Interviewer: The target is an ABC transporter from Bacillota, possibly a single domain of it: MSASCIYQLAEVCYRYQAAKSALDSVDLTVQAGEKIVLLGPNGSGKSTLQKILAGLIFATAGTVSAFGVNLTAAAMRDKSFAAVFRQKIGFVFQNSDVQIFCTSVLDEIMFGPLAMGLSFPEAKKRAEELLEYTGIRPLADCPPHHLSGGEKKKVAIAAILAVNPAVLILDEPTNGLDPKSQRWVIDAISELNQRGKTIIVATHHLELLPELADRVVVFGENHRILADGRHQSILADRELLLAANLIDPRYHVHLHGQDGHVHIHKEE

The starting binder is a nanobody, numbered sequentially along its chain: EVQLVESGGGLVQTGDSLRLSCAASGSDLDDLGMAWFRQAPGKQRELVARVIGEGNEQYADFAKVRFTISRDTAKQTVYLQMSSLRPEDTAVYYCAVARKNKIYWGQGTQVTVSS

Computed backbone of the complex, before any changes:
Amino acid sequence: MSASCIYQLAEVCYRYQAAKSALDSVDLTVQAGEKIVLLGPNGSGKSTLQKILAGLIFATAGTVSAFGVNLTAAAMRDKSFAAVFRQKIGFVFQNSDVQIFCTSVLDEIMFGPLAMGLSFPEAKKRAEELLEYTGIRPLADCPPHHLSGGEKKKVAIAAILAVNPAVLILDEPTNGLDPKSQRWVIDAISELNQRGKTIIVATHHLELLPELADRVVVFGENHRILADGRHQSILADRELLLAANLIDPRYHVHLHGQDGHVHIHKEE
Amino acid sequence: EVQLVESGGGLVQTGDSLRLSCAASGSDLDDLGMAWFRQAPGKQRELVARVIGEGNEQYADFAKVRFTISRDTAKQTVYLQMSSLRPEDTAVYYCAVARKNKIYWGQGTQVTVSS
């Protein structure tokens, strides 16, 4: 494992029951500072892989190394180890309702810093900066259940950022959001990566790749990695996109212009 | 609708252990976020620990070594195992469940730790 490698997966499998596979012999290496999209259809294993990387579930075969240590169920039973590991990983769930818990937006963002041992004034200062960054400062005293889906997403992201994780794992982070909120999330991901964060985003939307991905890892319906490369190469490979069930045979995918805008056109 | 009933509080001595229980009932309890909060006299209610699904446990700094949150999905119960209790742990402890757009609270159970 190189000095900059933060994840090393070798022949990783995951099965819910003896006959049902969710991942089939996955090899993957993640370097610090990468911006990676896990691309594939729903049910292909993207979310399962993300949960393994976050230590929420554990490989049934193969090995997972994270930050230089084996990531196993046994290791995570050690409360001190688990606390340190989980602080390094920020997981943004597709449904923000399952991770937002506190009685106000401000409290939700302050929880992590206080848990790290920051004083109340220090935690509040950090939360105030994140409220300003996300543009939800007017909502600071609101109960989170009063918020729109886009506002809840911003709260979840702010709360995750408040503990300064090294890795951000985002599961379908733009789904269900209005266009303005989607734009904000996409821009936030890019900015955080430029500041040195490692980003691992799961999506099935090809049009987002030029903005979200330096590297694309494509999952197939067979729960294997079908390709791992630059978004330009992935988007140009019609046979790959068809094999991964990411396009209809009646459509083309085009990169347009130097900024790599994706166009999807029906064949006539 | 979710209903929450806490139990297991009481008066204990410094260094003792206590296990709090919170039984949740309702029509749809799958994928719940579950948590324990506490409120000491004159203080604001603060999050002690939470768990989202399987294995995503988060603890406040004062709790991360001495307290363990767990759940028994068959009984629809969440637990807080508290060890090495100190007088500053004296508080009313509340169970909470996050479901869709609402947080449900229990009535609270008193924990008092004497010197």
């Amino acid at each position: 494992m190189s000095a900059s490698c933060i994840y090393q997966l070798a022949e990783v499998c995951y099965r819910y029951q003896a006959a049902k596979s969710a991942l089939d012999s996955v090899d993957l290496t993640v370097q610090a500072g990468e911006k990676i999209v896990l691309l594939g259809p729903n049910g292909s294993g993207k979310s399962t892989l993300q949960k393994i990387l976050a230590g929420l579930i554990f490989a049934t075969a193969g090995t997972v190394s994270a930050f230089g240590v084996n990531l196993t169920a046994a290791a995570m039973r050690d409360k001190s180890f688990a606390a340190v590991f989980r602080q390094k990983i920020g997981f943004v769930f597709q449904n923000s309702d399952v991770q937002i818990f506190c009685t106000s937006v401000l409290d939700e963002i302050m929880f992590g810093p206080l848990a790290m041992g920051l004083s109340f004034p220090e935690a509040k200062k950090r939360a105030e900066e994140l409220l300003e960054y996300t543009g939800i400062r007017p909502l600071a005293d609101c109960p989170p259940h009063h918020l729109s889906g886009g506002e809840k997403k911003k709260v979840a992201i702010a709360a995750i950022l408040a503990v300064n994780p090294a890795v951000l794992i985002l599961d379908e982070p733009t789904n269900g959001l209005d266009p303005k909120s989607q734009r904000w999330v996409i821009d936030a991901i890019s900015e955080l990566n430029q500041r040195g964060k490692t980003i691992i985003v799961a999506t099935h939307h090809l049009e987002l790749l030029p903005e979200l991905a330096d590297r694309v890892v494509v999952f197939g319906e067979n729960h294997r990695i079908l390709a791992d490369g630059r978004h330009q190469s992935i988007l140009a490979d019609r046979e790959l996109l068809l094999a991964a069930n990411l396009i209809d045979p009646r459509y083309h995918v085009h990169l347009h212009g130097q900024d790599g805008h994706v166009h999807i056109h029906k064949e006539e | 609708e979710v209903q929450l009933v806490e139990s297991g509080g009481g008066l204990v001595q410094t260094g003792d252990s206590l296990r709090l229980s919170c039984a949740a009932s309702g029509s749809d309890l799958d994928d719940l976020g579950m948590a324990w909060f506490r409120q000491a006299p004159g203080k604001q209610r603060e999050l002690v620990a939470r768990v989202i699904g399987e294995g995503n446990e988060q603890y406040a700094d004062f709790a991360k070594v001495r307290f363990t949150i767990s759940r028994d999905t068959a009984k629809q119960t969440v637990y807080l195992q508290m060890s090495s209790l100190r007088p500053e742990d004296t508080a009313v402890y509340y169970c909470a469940v996050a479901r869709k757009n609402k947080i449900y609270w229990g009535q609270g159970t008193q924990v008092t730790v004497s010197s």

What is the site like?

Designer: It spans helices, loops and a strand of the target, mixing hydrophobic residues such as L56, F91, F93, F101 and F111 with charged ones such as K79, R86, D97 and K152. All structures and outcomes here are computed, not measured. The starting binder has no reliable pose, so its contacts are unknown.

Interviewer: Take the binder's E57M and Y59L, in CDR2. Which is predicted to bind more tightly, this variant or the incumbent, meaning the best design so far?

Designer: The incumbent. The variant loses a negative charge and an aromatic ring, but it has no reliable pose either, and I can't separate the two effects.

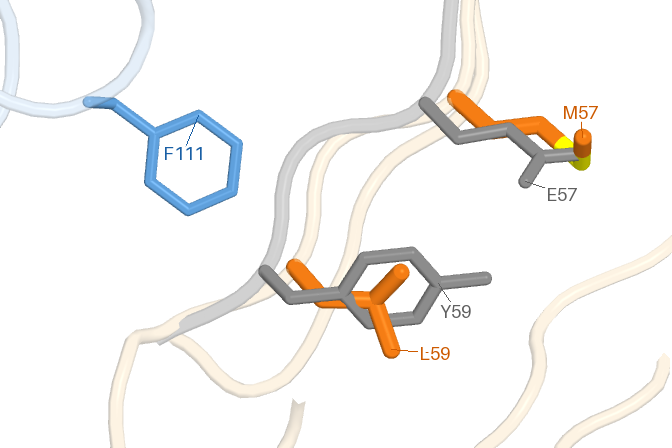
E57M and Y59L near target F111, with the old binder laid onto the new pose; close-ups show old side chains in gray, new ones in orange and target residues in blue. In every panel, a dashed line is a polar contact in that particular model; the text follows the consensus of the predictions, so the two can differ.

Interviewer: Does I52N, also in CDR2, leave the predicted affinity intact?

Designer: No, it drops. A polar amide replaces a branched hydrocarbon, so hydrophobic bulk may matter here, though the placement remains uncertain.

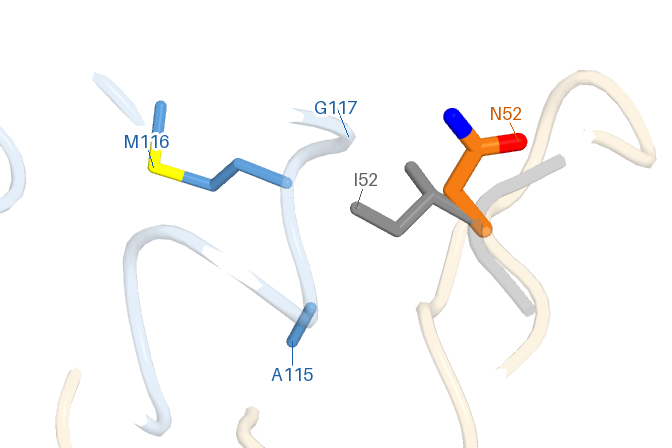
I52N with target A115, M116 and G117, the old binder superposed on the new pose.

Interviewer: Is A98D, in CDR3, likely to hurt the interaction?

Designer: Yes, it likely does. Burying a carboxylate is costly, but without a trustworthy pose that explanation is a guess.

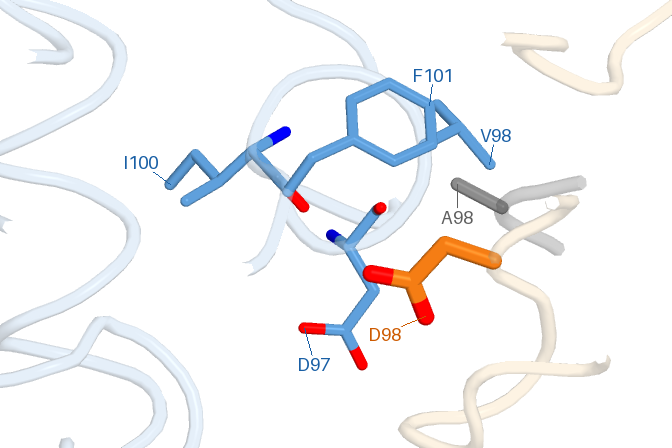
A98D with target D97, V98, I100 and F101, the old binder superposed on the new pose.

Interviewer: Is the I52D variant expected to bind worse than the incumbent?

Designer: Yes, worse, and its position is unresolved. Like asparagine, aspartate removes hydrophobic surface, which may be the shared problem.

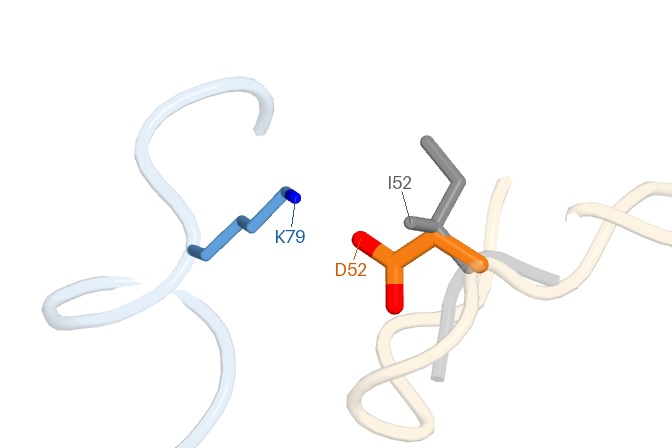
I52D with target K79, the old binder superposed on the new pose.

Interviewer: Following I52M and Y59R, how does modelled binding compare?

Designer: It is worse, again without a dependable pose. Methionine stays hydrophobic but loses isoleucine's branching, while arginine replaces a ring with a charge. Either could be responsible.

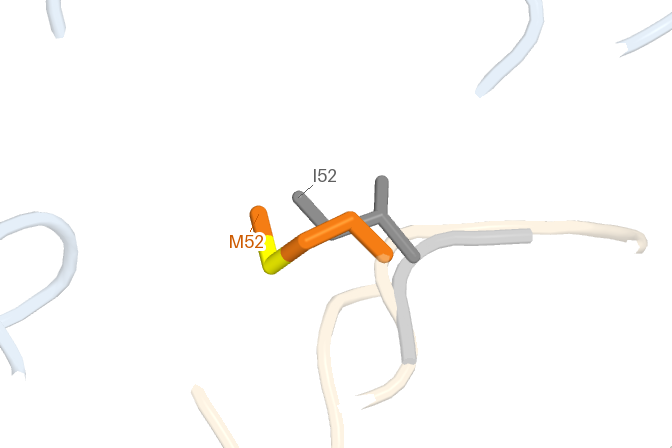
I52M, with the old binder superposed on the new pose and no target residue close enough to draw.

Interviewer: Compare the incumbent with a variant carrying R50W in CDR2 and A98I in CDR3. Which should bind more tightly?

Designer: The incumbent should. Both mutations add hydrophobic bulk, but no credible arrangement emerges to show whether either fits.

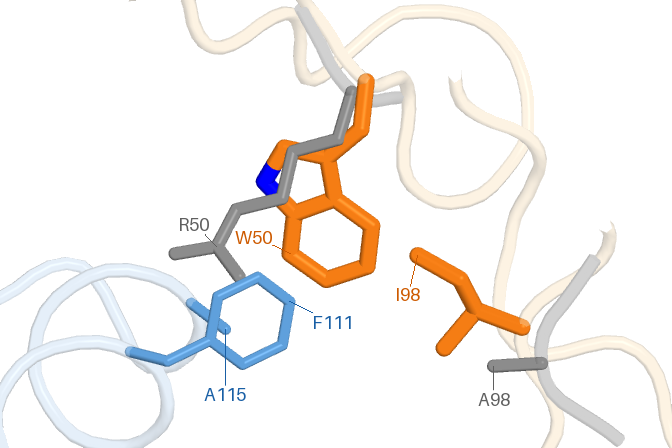
R50W and A98I with target F111 and A115, the old binder superposed on the new pose.

Interviewer: Is predicted affinity preserved with A35R, in CDR1?

Designer: No, it falls. A long, charged side chain may be hard to accommodate in place of a methyl group, though the pose is too uncertain to tell.

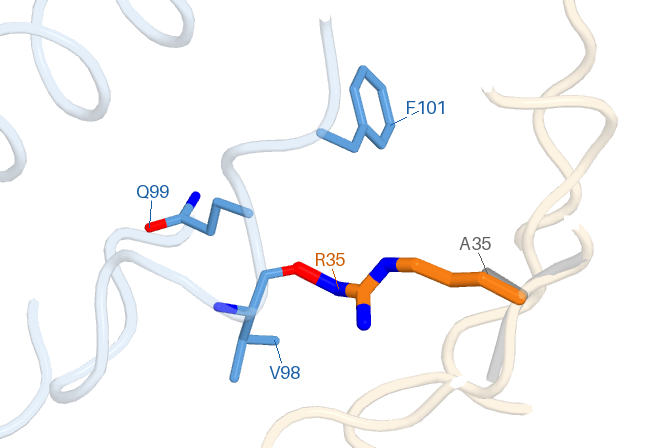
A35R with target V98, Q99 and F101, the old binder superposed on the new pose.

Interviewer: Would A35L, together with A96T in CDR3, be likely to harm binding?

Designer: Yes, that is the prediction. Both alanines grow, so crowding is possible, but I have no firm contacts to support it.

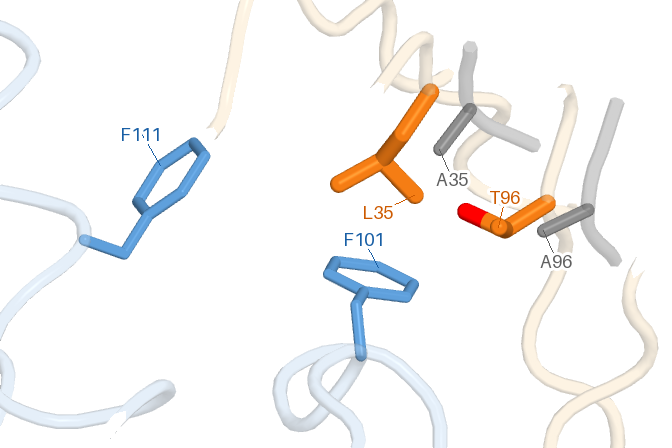
A35L and A96T with target F101 and F111.

Interviewer: Does pairing G33K in CDR1 with R50K make a worse binder in the model?

Designer: Yes, and it remains unplaced. Position 50 keeps its charge, while position 33 gains one and loses glycine's flexibility. Their effects can't be disentangled from this variant.

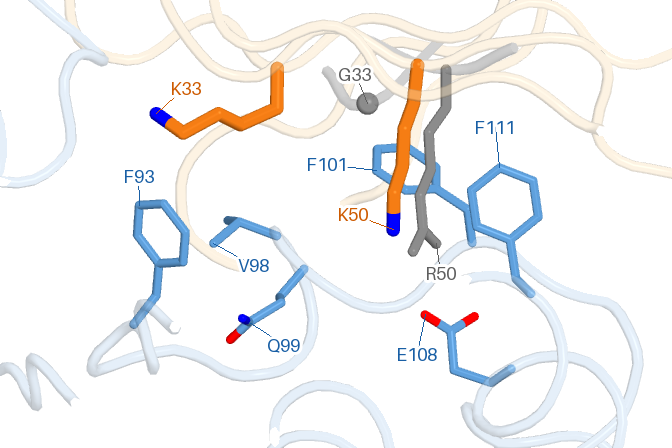
G33K and R50K with target F93, V98, Q99, F101, E108 and F111.

Interviewer: After M34F and A35L, both in CDR1, how is the binder predicted to compare?

Designer: It binds worse, with no settled pose. Every variant enlarging A35 has lost, suggesting limited room, although leucine always comes with another mutation. Residue 34 usually points into a nanobody's core, so phenylalanine might also disturb the loop.

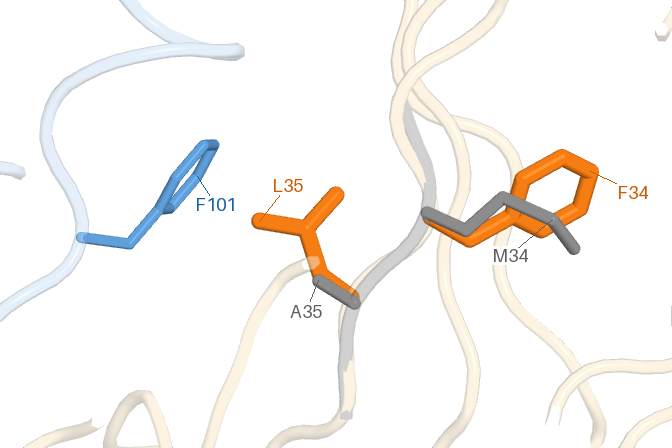
M34F and A35L with target F101, the old binder superposed on the new pose.

Interviewer: Between G33K alone and the incumbent, which has the tighter computed binding?

Designer: The incumbent. Lysine is therefore unfavorable even without R50K, but the uncertain pose leaves open whether size, charge or backbone flexibility is the cause.

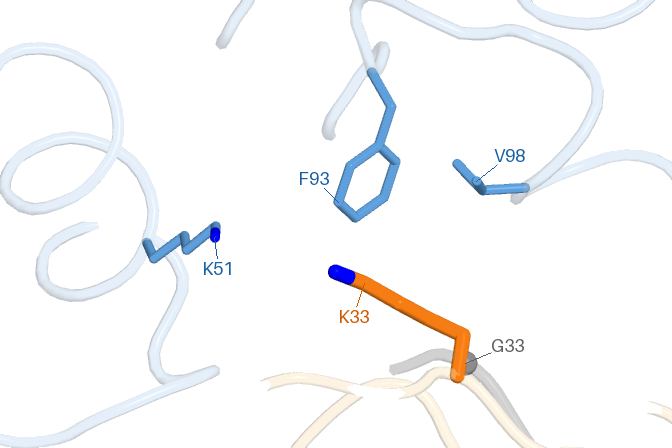
G33K with target K51, F93 and V98, the old binder superposed on the new pose.

Interviewer: Next are A98N and N101S in CDR3, where the old residues' contacts are unknown. Does predicted affinity hold?

Designer: It actually increases, and this variant becomes the incumbent, now with a defined pose. The binder's N98 hydrogen-bonds to the backbone of target D97 and I100 and lies against D97 and F101. The binder's S101 hydrogen-bonds to target D97 through its own backbone, bonds to K152 as well, and touches H145.

These small polar residues plausibly anchor CDR3. An amide can donate hydrogen bonds, unlike the aspartate or isoleucine side chains tried at 98, and avoids putting a negative charge beside target D97. Still, neither mutation appears alone, so the credit belongs to the pair.

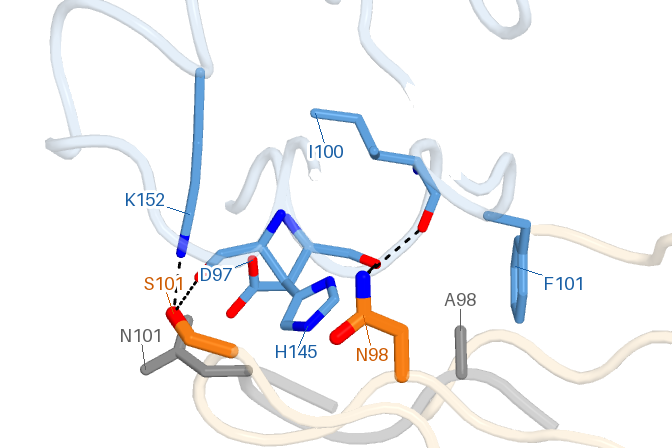
A98N and N101S with target D97, I100, F101, H145 and K152.

Interviewer: On that background comes N56Y, in CDR2. What does the asparagine touch, and is replacing it likely to hurt?

Designer: It rests against target L56 and F93. The mutation should actually help, and it is carried forward. Tyrosine keeps those neighbors and also reaches target F91, probably because a broad ring covers this hydrophobic patch better than a small amide. Nearby, the binder's E54 trades close contact with target K51 for contact with I57.

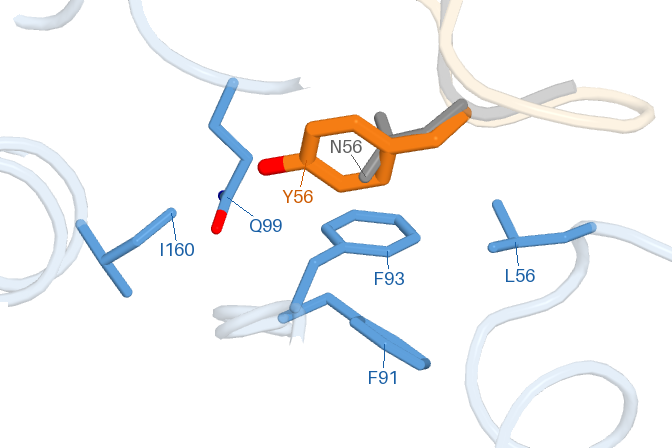
N56Y with target L56, F91, F93, Q99 and I160.

Interviewer: Now R50F. What is the arginine doing, and is the variant predicted to bind worse than the incumbent?

Designer: The binder's R50 forms a salt bridge with target E108, hydrogen-bonds to the backbone of Q99 and leans on F101. The variant is predicted to bind far better, and becomes the incumbent.

F50 retains only the contact with target F101. Elsewhere, the binder's K64 gains a backbone hydrogen bond to target K79, while its E54 loses a salt bridge to K51 and the contact with I57, and its Q58 leaves target F111. The contacts alone don't explain so large a gain. Perhaps a phenyl ring suits F101 while avoiding the cost of stripping water from a charge. The earlier tryptophan variant lost, but that ring is larger, came with A98I and was tried on the starting design.

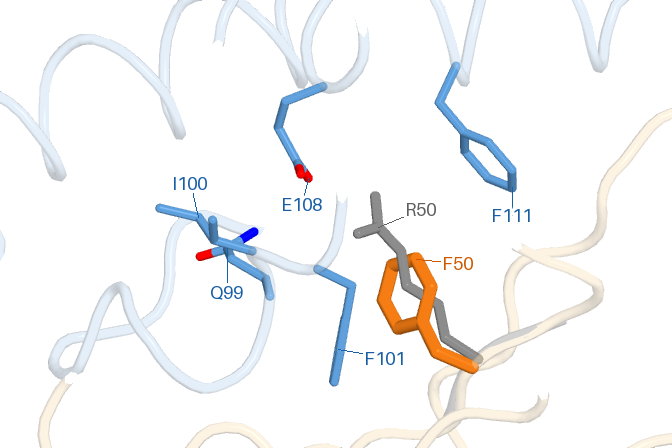
R50F with target Q99, I100, F101, E108 and F111.

Interviewer: Following G33F, how does modelled binding compare, and what does the glycine touch beforehand?

Designer: The binder's G33 only grazes target V98 and F101. The variant is predicted to bind far worse, so the incumbent stays. The pose becomes unreliable again. Since lysine also lost here, I infer that there is little room for a large side chain, or that the loop needs glycine's flexibility.

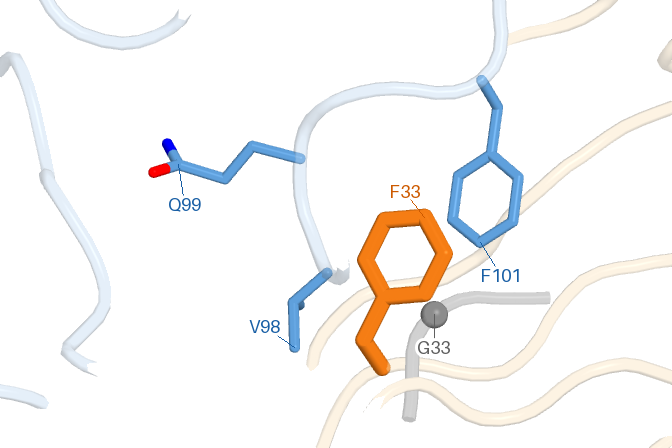
G33F with target V98, Q99 and F101.

Interviewer: Which design comes out best overall?

Designer: The one carrying R50F, N56Y, A98N and N101S. It is predicted to bind far better than the start, with moderate confidence in the interface. Its sequence is: EVQLVESGGGLVQTGDSLRLSCAASGSDLDDLGMAWFRQAPGKQRELVAFVIGEGYEQYADFAKVRFTISRDTAKQTVYLQMSSLRPEDTAVYYCAVNRKSKIYWGQGTQVTVSS

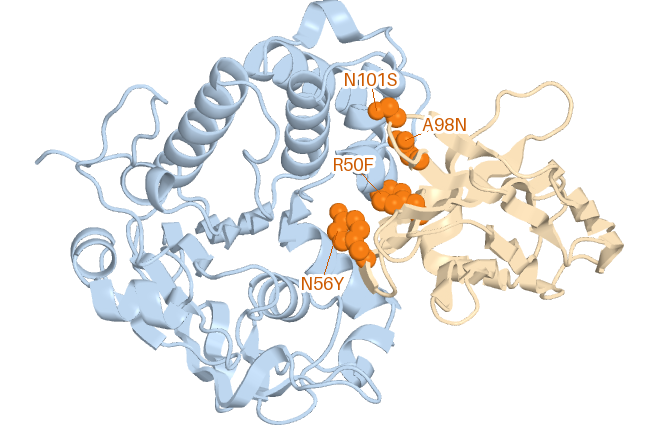
The whole final complex, with the target pale blue, the binder pale orange and side chains that differ from the start as orange spheres.

Interviewer: What does this target want from a binder?

Designer: The predictions favor hydrophobic cover with polar anchors beside it. The binder's A35, F37 and F50 gather around target F101, with phenylalanine preferred to arginine at 50. An aromatic residue at binder position 56 covers target L56, F91 and F93, while the binder's hydrophobic I52 meets F93, V98 and Q99. In CDR3, the small, neutral pair N98 and S101 supplies hydrogen bonds to target D97, I100 and K152.

The binder's acidic E57 forms a salt bridge with target R86. The framework takes part too, though these positions were never varied: L47 and A60 meet target F111, D61 and K64 meet A115, and K64, F67 and T68 hydrogen-bond to K79.

The predictions disfavor large side chains at binder position 33, arginine and possibly other bulk at 35, polar replacements for I52, and aspartate at 98. Most of those warnings come from variants without a reliable pose, so their structural explanations remain tentative.